The starting design is a 91-residue minibinder that wraps around a PqqD family protein from Acetivibrio ethanolgignens, covering both its sheet and its helices. All structures and effects on binding here are computed, not measured.

Target sequence: MGMNKFFRYLYKESWVTVRKEGTSYIIVDPIDLRVIKINKIQAAILYKMAVKEISIEEIKNVFRKHGIAGNAVDEFIENVKKNNLL

Starting binder: MKLKDLKAVKYSDDDYNYMLIKDGDRVYYGSIPKGEDDVDYDAENGDEFYYQPEEIAEDYDDDFSLDELISDPKYQDDIKNLAKLNILKPQ

This is the structural model for those sequences.
Amino acid sequence: MGMNKFFRYLYKESWVTVRKEGTSYIIVDPIDLRVIKINKIQAAILYKMAVKEISIEEIKNVFRKHGIAGNAVDEFIENVKKNNLL
Amino acid sequence: MKLKDLKAVKYSDDDYNYMLIKDGDRVYYGSIPKGEDDVDYDAENGDEFYYQPEEIAEDYDDDFSLDELISDPKYQDDIKNLAKLNILKPQ
């Protein structure tokens, strides 16, 4: 059933797992053995980009359709990349 | 496999205790809600607590519809905190 919500993607030949824990999500970093706590919107963005291969510009356009500037999406993704998770 | 023979890295947040064990190319992951008695996962229940990290992602298109999530008042705080990345520190 849908009780075990998780997805994963390949990064630098290792599997990164994003898993629901309570009302939040965590990223399990397989390289540096880290746990990164993220919220549901952040998890949705990672799913769209890493699993569905949707571009960051397309994601930002969805936010803009709802009156939200895309700069927070850029900052989030930049932080993810700086931490070797995307 | 004997998980107690492998080095674990432990983390926590306000709600959960987390444990990661790397065995070669595999990463075993476990979590337990806080508020339970202290449990020695390395000595008592480690094998039952961990699961394989190679699980295949399911299709979550309905659960991760950005149009629906952005419109939902329930997630407005998530949007306000969108840029923040909370990297947990090991215990």
């Amino acid at each position: 059933m849908g009780m075990n919500k998780f997805f994963r993607y390949l990064y630098k030949e290792s599997w990164v797992t994003v898993r629901k824990e309570g009302t939040s999500y965590i990223i399990v970093d397989p390289i540096d053995l880290r746990v990164i706590k993220i919220n549901k919107i952040q998890a949705a963005i990672l799913y769209k980009m890493a699993v569905k291969e949707i571009s960051i510009e397309e994601i930002k356009n969805v936010f803009r359709k709802h009156g939200i500037a895309g700069n927070a999406v850029d900052e989030f993704i930049e932080n993810v990349k700086k931490n070797n998770l995307l | 496999m004997k998980l107690k023979d492998l080095k674990a890295v432990k983390y926590s947040d306000d709600d959960y205790n987390y444990m990661l064990i790397k065995d070669g190319d595999r990463v075993y992951y476990g979590s337990i809600p806080k508020g339970e008695d202290d449990v020695d996962y390395d000595a008592e229940n480690g094998d039952e607590f961990y699961y394989q990290p190679e699980e295949i992602a399911e299709d979550y298109d309905d659960d991760f519809s950005l149009d629906e999530l952005i419109s939902d008042p329930k997630y407005q705080d998530d949007i306000k905190n969108l840029a923040k990345l909370n990297i947990l520190k090991p215990q």

The binder's strands lay Y18, L20 and Y29 across a hydrophobic patch formed by target I26, V28, L33 and V35. A loop sets Y60 and F64 against target F7 and Y47, and the following helix brings L66 and I70 onto target F63. Near the binder's C-terminus, L82 lodges among the target's helices, L85 rests on target I36 and V80, and the backbone of N86 and L88 pairs with a target strand.

## Variant 1: D63E, L69W, L88Q

If D63E, L69W and L88Q are introduced, predicted binding is impaired. E63 keeps its salt bridge to target K5 and adds one to K20, W69 extends to target A44, and Q88 preserves the strand pairing. Binder F64 and L66 lose packing on target K40 and I59, respectively, but the contacts offer no clear explanation. The starting design remains the parent sequence.

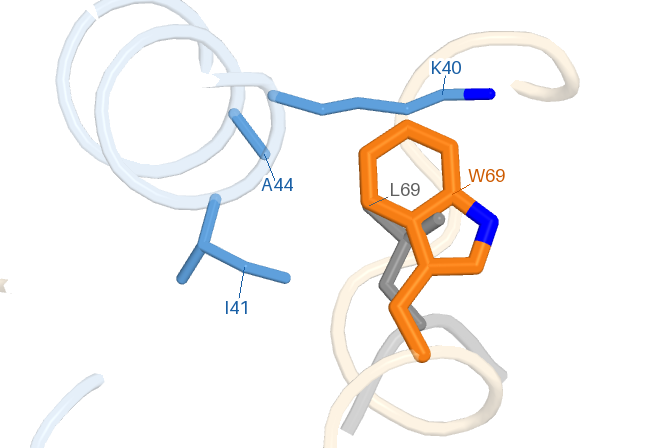
L69W beside target K40, I41 and A44, with the old side chain gray, the new one orange and target residues blue. Only one of the repeated predictions is pictured each time, with dashes for its possible hydrogen bonds; only those that persist from model to model count as bonds in the text.

## Variant 2: D13N, Y29D, L69I, L88I

With D13N, Y29D, L69I and L88I, modelled affinity worsens. Y29 lay across target R19, I26 and V28 and hydrogen-bonded to E21, whereas aspartate only grazes target P30. N13 gives up the salt bridge to target K37, and the pose shifts. Both isoleucines keep the old contacts, so positions 13 and 29 are the likelier causes.

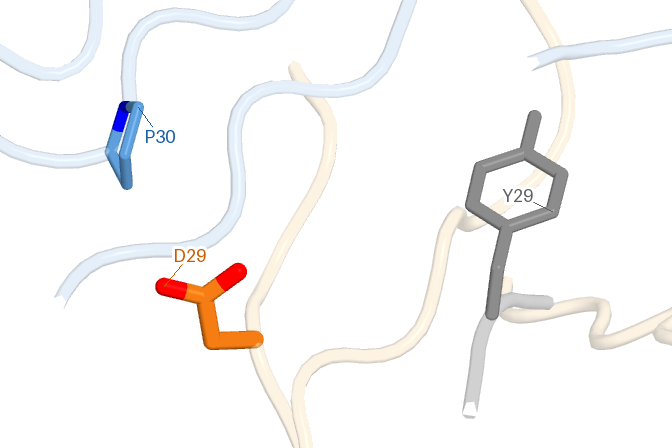
Y29D near target P30, with the old binder laid onto the new pose.

## Variant 3: D13E, I56T, L85E

Versus the parent sequence, the D13E, I56T, L85E variant is predicted to be the weaker binder. E13 still pairs with target K37, and T56 gains packing on target F6 and F7. E85, however, trades leucine's contacts with target I36, N79, V80 and N83 for a hydrogen bond to N83. A carboxylate is probably too costly to bury in this partly hydrophobic site.

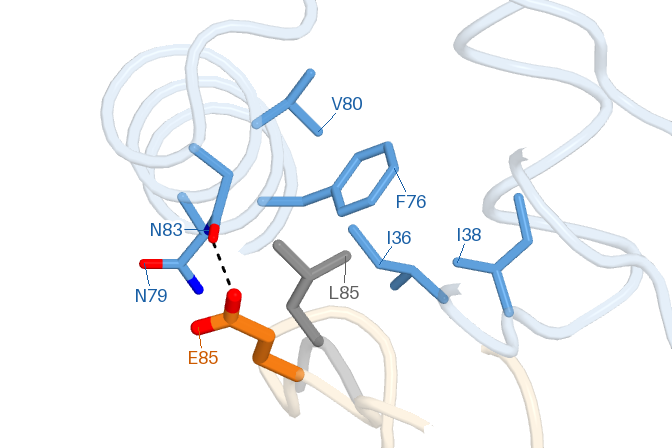
L85E among target I36, I38, F76, N79, V80 and N83.

## Variant 4: E54I, E58S, L82R, K84F

Computed affinity following E54I, E58S, L82R and K84F turns out far lower. The complex cannot be placed reliably, so only the old contacts are informative. E54 and E58 were peripheral, and K84 bonded to target Q42 through its backbone. L82 sat in a pocket lined by target I41, I45, F63, A72 and V73, making a charged arginine there the main suspect, though it is not tested alone.

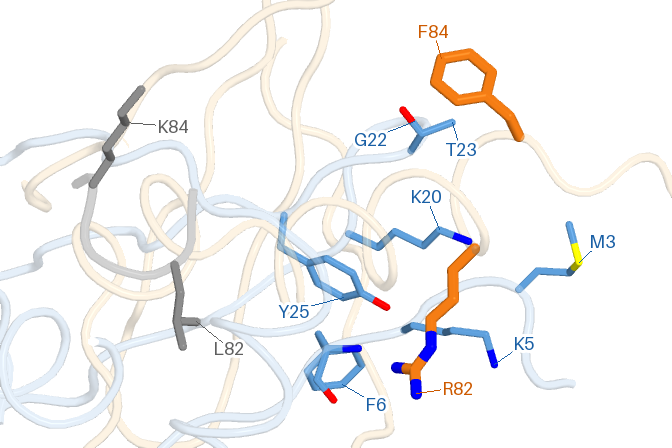
L82R and K84F with the variant laid onto the earlier pose, showing target residues including K5, F6, K20 and Y25.

## Variant 5: D15E, E54W, I70L

The D15E, E54W, I70L variant is expected to bind about as well as the parent sequence. L70 keeps isoleucine's contacts with target V62, F63 and H66 and also reaches I41 and I68. E15 stays at the rim, and W54 bonds to target R8 through its backbone. Small losses, including binder S71's hydrogen bond to target H66, may offset these gains. The substitutions are not retained.

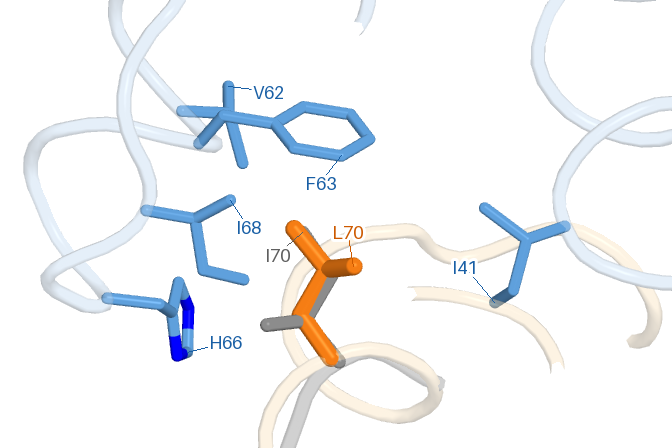
I70L against target I41, V62, F63, H66 and I68.

## Variant 6: K22H, L66M, D78A, N86L

Introducing K22H, L66M, D78A and N86L severely impairs predicted binding, and no dependable pose emerges. In the parent sequence, K22 hydrogen-bonds to the backbone of target P30, while D78 engages target N39 and the backbone of K40 at the start of a helix. Alanine could not supply that cap-like side-chain interaction. Still, L66 and N86 also touch the target, so the cause is unresolved.

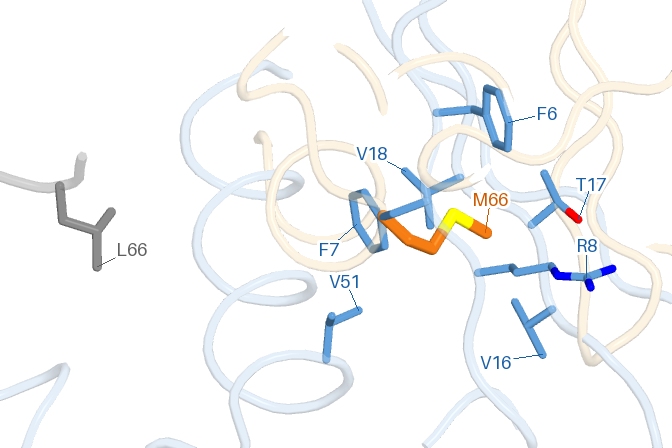
L66M with the variant laid onto the earlier pose, showing target residues including F6, F7, V16 and V18.

## Variant 7: A57W, L66V, I70A

With A57W, L66V and I70A, modelled affinity is maintained. W57 covers target F6 as well as F7. The smaller V66 lets go of target A44 and I59, and A70 of target V62, but both still meet target F63. Either this helix tolerates smaller side chains or the tryptophan compensates. The parent sequence stays.

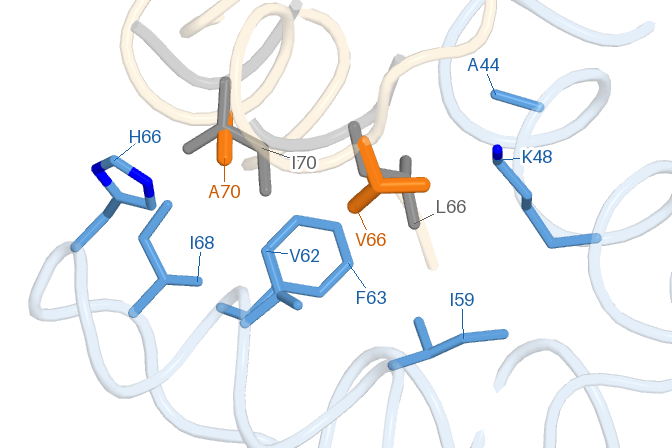
L66V and I70A facing target A44, I59, V62, F63 and H66.

## Variant 8: Y60W, L69D, A83N, L85M

Against the parent sequence, the Y60W, L69D, A83N, L85M variant is predicted to be about an equal binder. W60 and N83 keep their predecessors' packing, and D69 swaps packing on target K40 and I41 for a salt bridge to K40. M85 still covers target I36, N79 and V80 and reaches F76, suggesting that this site accepts another hydrophobic side chain. Nothing is carried forward.

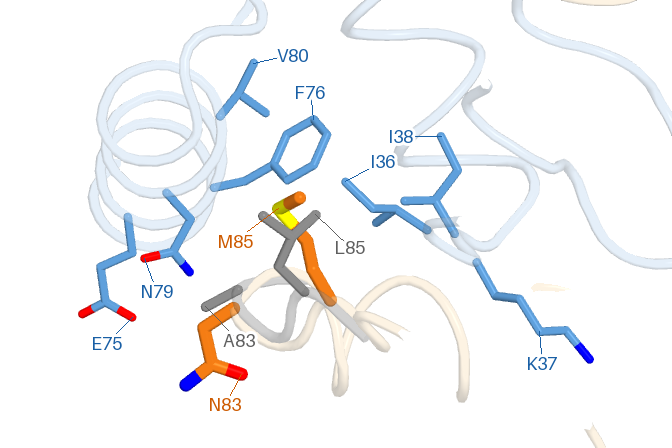
L85M and A83N near target I36, E75, F76, N79 and V80.

## Variant 9: D67R, L82F, L85D, I87V

After D67R, L82F, L85D and I87V, computed affinity comes out much lower. R67 loses aspartate's salt bridge to target K65 and hydrogen bond to H66. D85 and V87, whose predecessors both leaned on target I36, make no lasting contact. F82 still occupies most of leucine's pocket, so the other losses seem more important, particularly a second acid failing to pack at position 85.

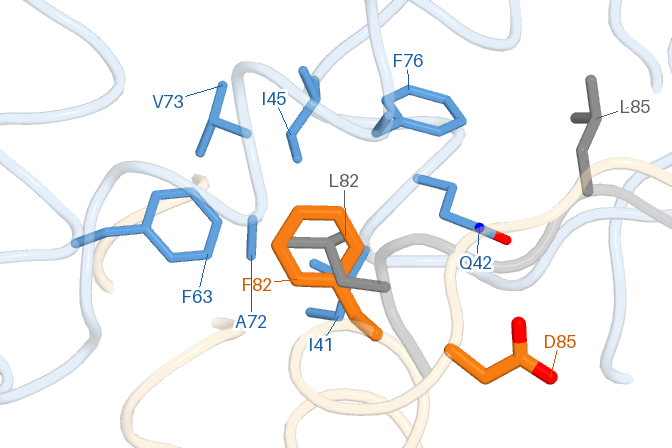
L82F and L85D with target I41, Q42, I45, F63, A72, V73 and F76.

## Variant 10: Y18N, P53L, F64L

The Y18N, P53L, F64L variant is expected to bind less avidly than the parent sequence. Y18 spanned target E21, I26 and V35, none of which the short, polar asparagine holds. L64 retains target A44 and Y47 but loses F7, Y25, K40 and A43. New packing of L53 on target T17 apparently cannot make up for two missing rings.

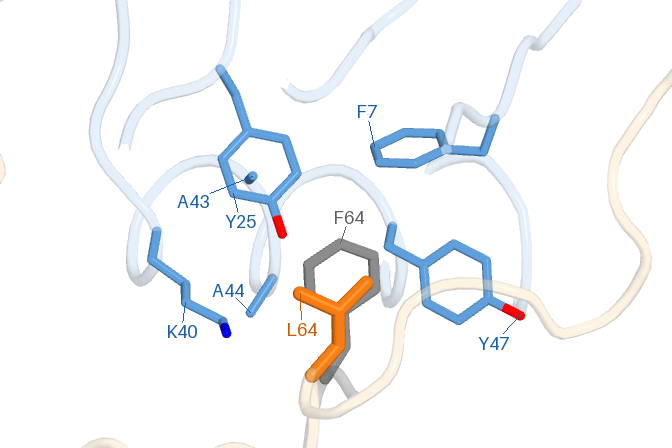
F64L among target F7, Y25, K40, A43, A44 and Y47.

## Variant 11: Y29F, I56G, Y60M

If Y29F, I56G and Y60M are introduced, predicted binding improves. F29 keeps the ring on target R19, I26 and V28 without the hydrogen bond to E21. M60 preserves packing on target K5, F6, F7 and Y47, while dropping the bond to F6's backbone. Position 56 stays marginal.

Both hydroxyls thus look dispensable. Binder D61 and F64 gain backbone hydrogen bonds to target Y47 and K48, so the loop may settle better, but no single substitution can be credited. This variant becomes the parent sequence.

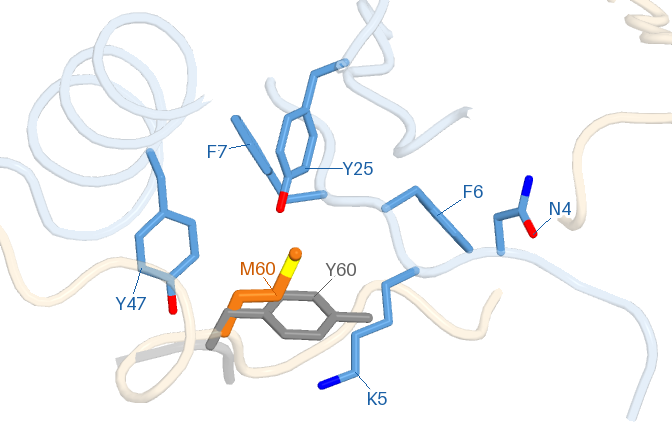
Y60M beside target N4, K5, F6, F7, Y25 and Y47.

## Variant 12: Y16F, I79L, N86Q

With Y16F, I79L and N86Q, modelled affinity holds level. F16 rests on target E21 and G22 as tyrosine did, and L79 adds target F63 to its contacts with I41 and I68. Q86 keeps the backbone pairing with target K37. These conservative substitutions leave the chemistry much as it was and are not adopted.

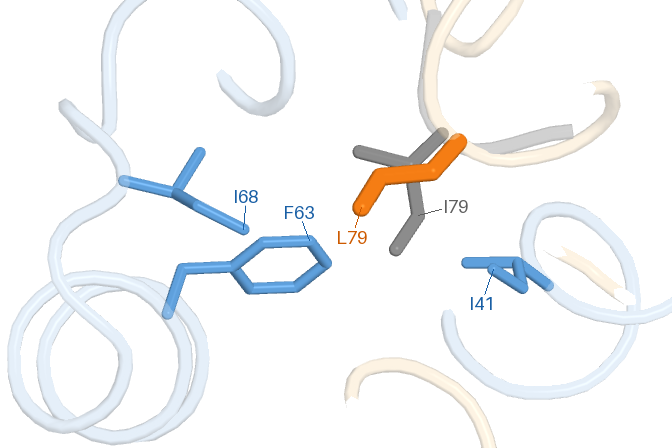
I79L against target I41, F63 and I68.

## Variant 13: L20M, F29K, D61N

Compared with the parent sequence, the L20M, F29K, D61N variant is modelled as the weaker binder. M20 reproduces leucine's contacts. K29 gains a salt bridge to target E21 but leaves R19 and V28, and neutral N61 loses the salt bridge to target K52. An ion pair may be poor compensation for the ring at 29, although position 61 could share the cost.

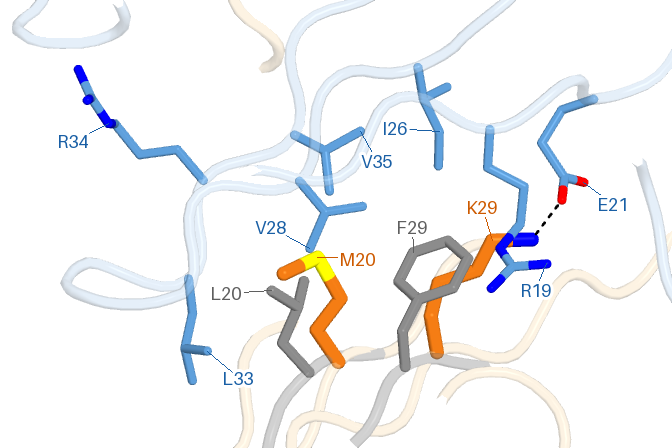
L20M and F29K over target R19, E21, I26, V28, L33 and V35.

## Variant 14: D13E, Y18K, P53Y, I70L

Predicted affinity following D13E, Y18K, P53Y and I70L turns out lower. K18 abandons target I26 and V35, and E13 this time fails to hold target K37. The pose shifts, with binder Y11 losing its grip on target L33 through V35. Y53 still meets target F6 and L70 was tolerated earlier, so the damage probably lies along the sheet.

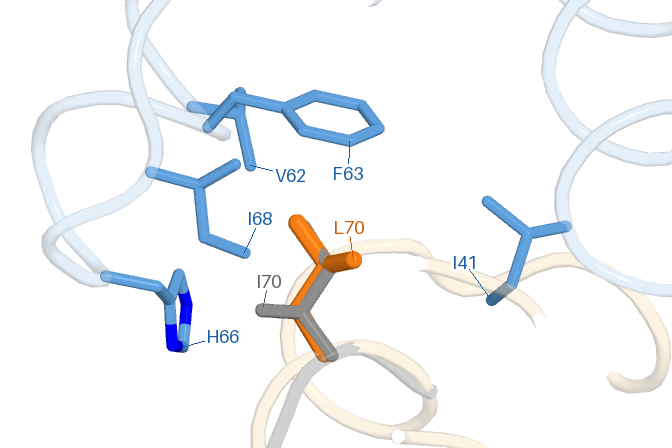
I70L with target I41, V62, F63, H66 and I68.

## Variant 15: Y18I, F64D, L66W, I70L

The Y18I, F64D, L66W, I70L variant is expected to bind less tightly than the parent sequence. D64 exchanges the ring's broad packing for a salt bridge to target K40, and nearby binder M60 comes away from target K5 and F6. I18 only brushes target V35. W66 spreads farther over the target's helices than leucine did, and L70 stays engaged, but this seems not to replace the aromatics at 18 and 64.

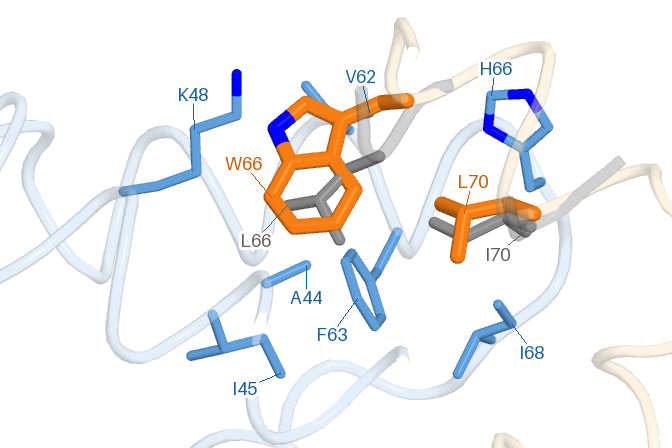
L66W and I70L near target A44, I45, K48, V62, F63, H66 and I68.

## Variant 16: F29L, I70P, L88I

Introducing F29L, I70P and L88I impairs computed binding. L29 keeps target R19 but misses I26 and V28, suggesting that hydrophobicity without the ring's reach is insufficient. P70 loses target V62 and may strain its own helix, since proline lacks a backbone amide hydrogen. I88 maintains the pairing with target V35.

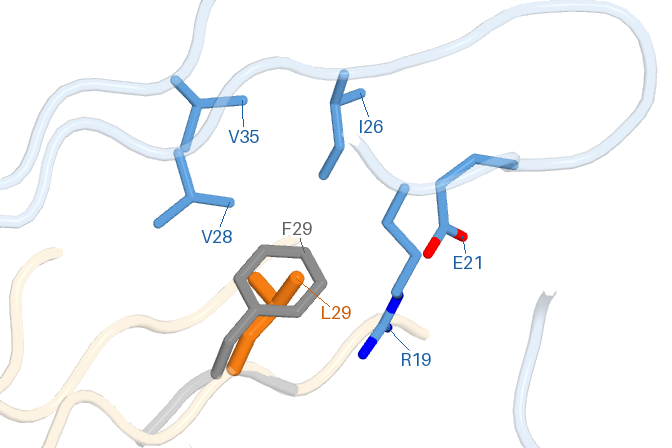
F29L beside target R19, E21, I26, V28 and V35.

## Variant 17: E44V, N45Q, Y51E, P53A

With E44V, N45Q, Y51E and P53A, predicted affinity improves. Positions 44 and 45 previously made no lasting contact. Now V44 lies on target V28, and Q45 hydrogen-bonds to target S14 and touches P30. Binder S31 and D42 also engage target R19, by a hydrogen bond and a salt bridge respectively.

E51 stays off the interface, and A53 gives up proline's contacts with target F6 and R8. Recruiting the binder's fourth strand is a plausible source of the gain, though no substitution is isolated. All four are kept.

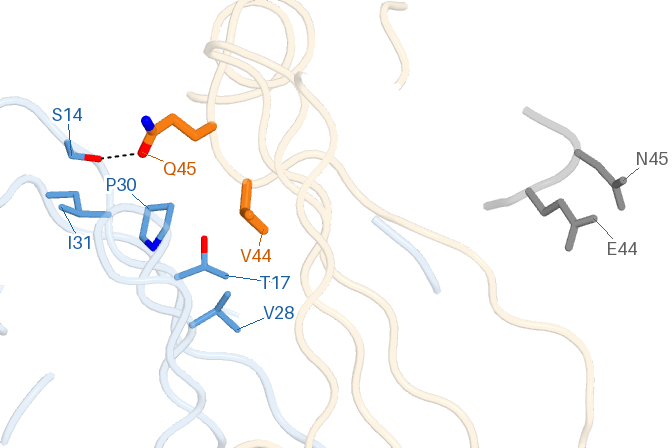
E44V and N45Q near target S14, T17, V28, P30 and I31, with the old binder laid onto the new pose.

## The resulting design

Variant 17 is the best design overall, carrying Y29F, E44V, N45Q, Y51E, P53A, I56G and Y60M. It is predicted to bind far better than the starting design, with a confidently modelled interface.

Final binder: MKLKDLKAVKYSDDDYNYMLIKDGDRVYFGSIPKGEDDVDYDAVQGDEFYEQAEEGAEDMDDDFSLDELISDPKYQDDIKNLAKLNILKPQ

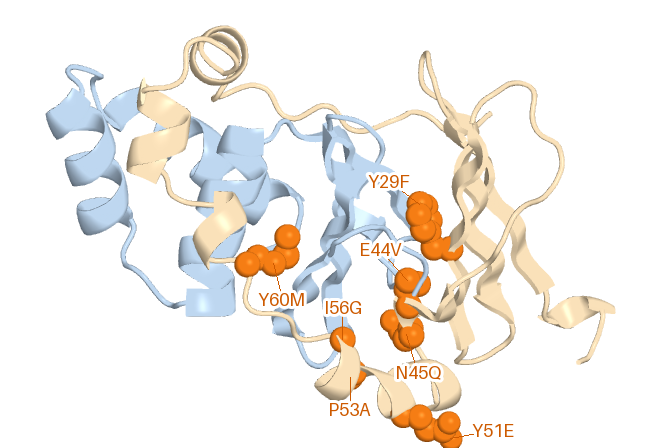
The whole final complex, with the target pale blue, the binder pale orange and side chains that differ from the start as orange spheres.

## What the target favors

Because substitutions always came in groups, these preferences are inferences. Over the target's sheet, the predictions favor aromatic rings at binder positions 18 and 29, with no need for a hydroxyl at 29, and aspartate at 13 facing target K37. They also favor extending this surface with a small hydrophobe at 44 and a hydrogen-bonding side chain at 45.

Around the target's helices, they favor phenylalanine at binder position 64, leucine at 82, and leucine or methionine at 85. Position 60 accepts methionine or a large aromatic, while 66 and 70 allow some variation in hydrophobic size. Binder D61, D67 and D78 appear worth preserving, as does the backbone pairing at 86 and 88.

The predictions disfavor charged or short polar residues at binder positions 18, 29, 64, 82 and 85, even where a new salt bridge forms. They also argue against shrinking the rings at 18, 29 and 64 to aliphatic side chains.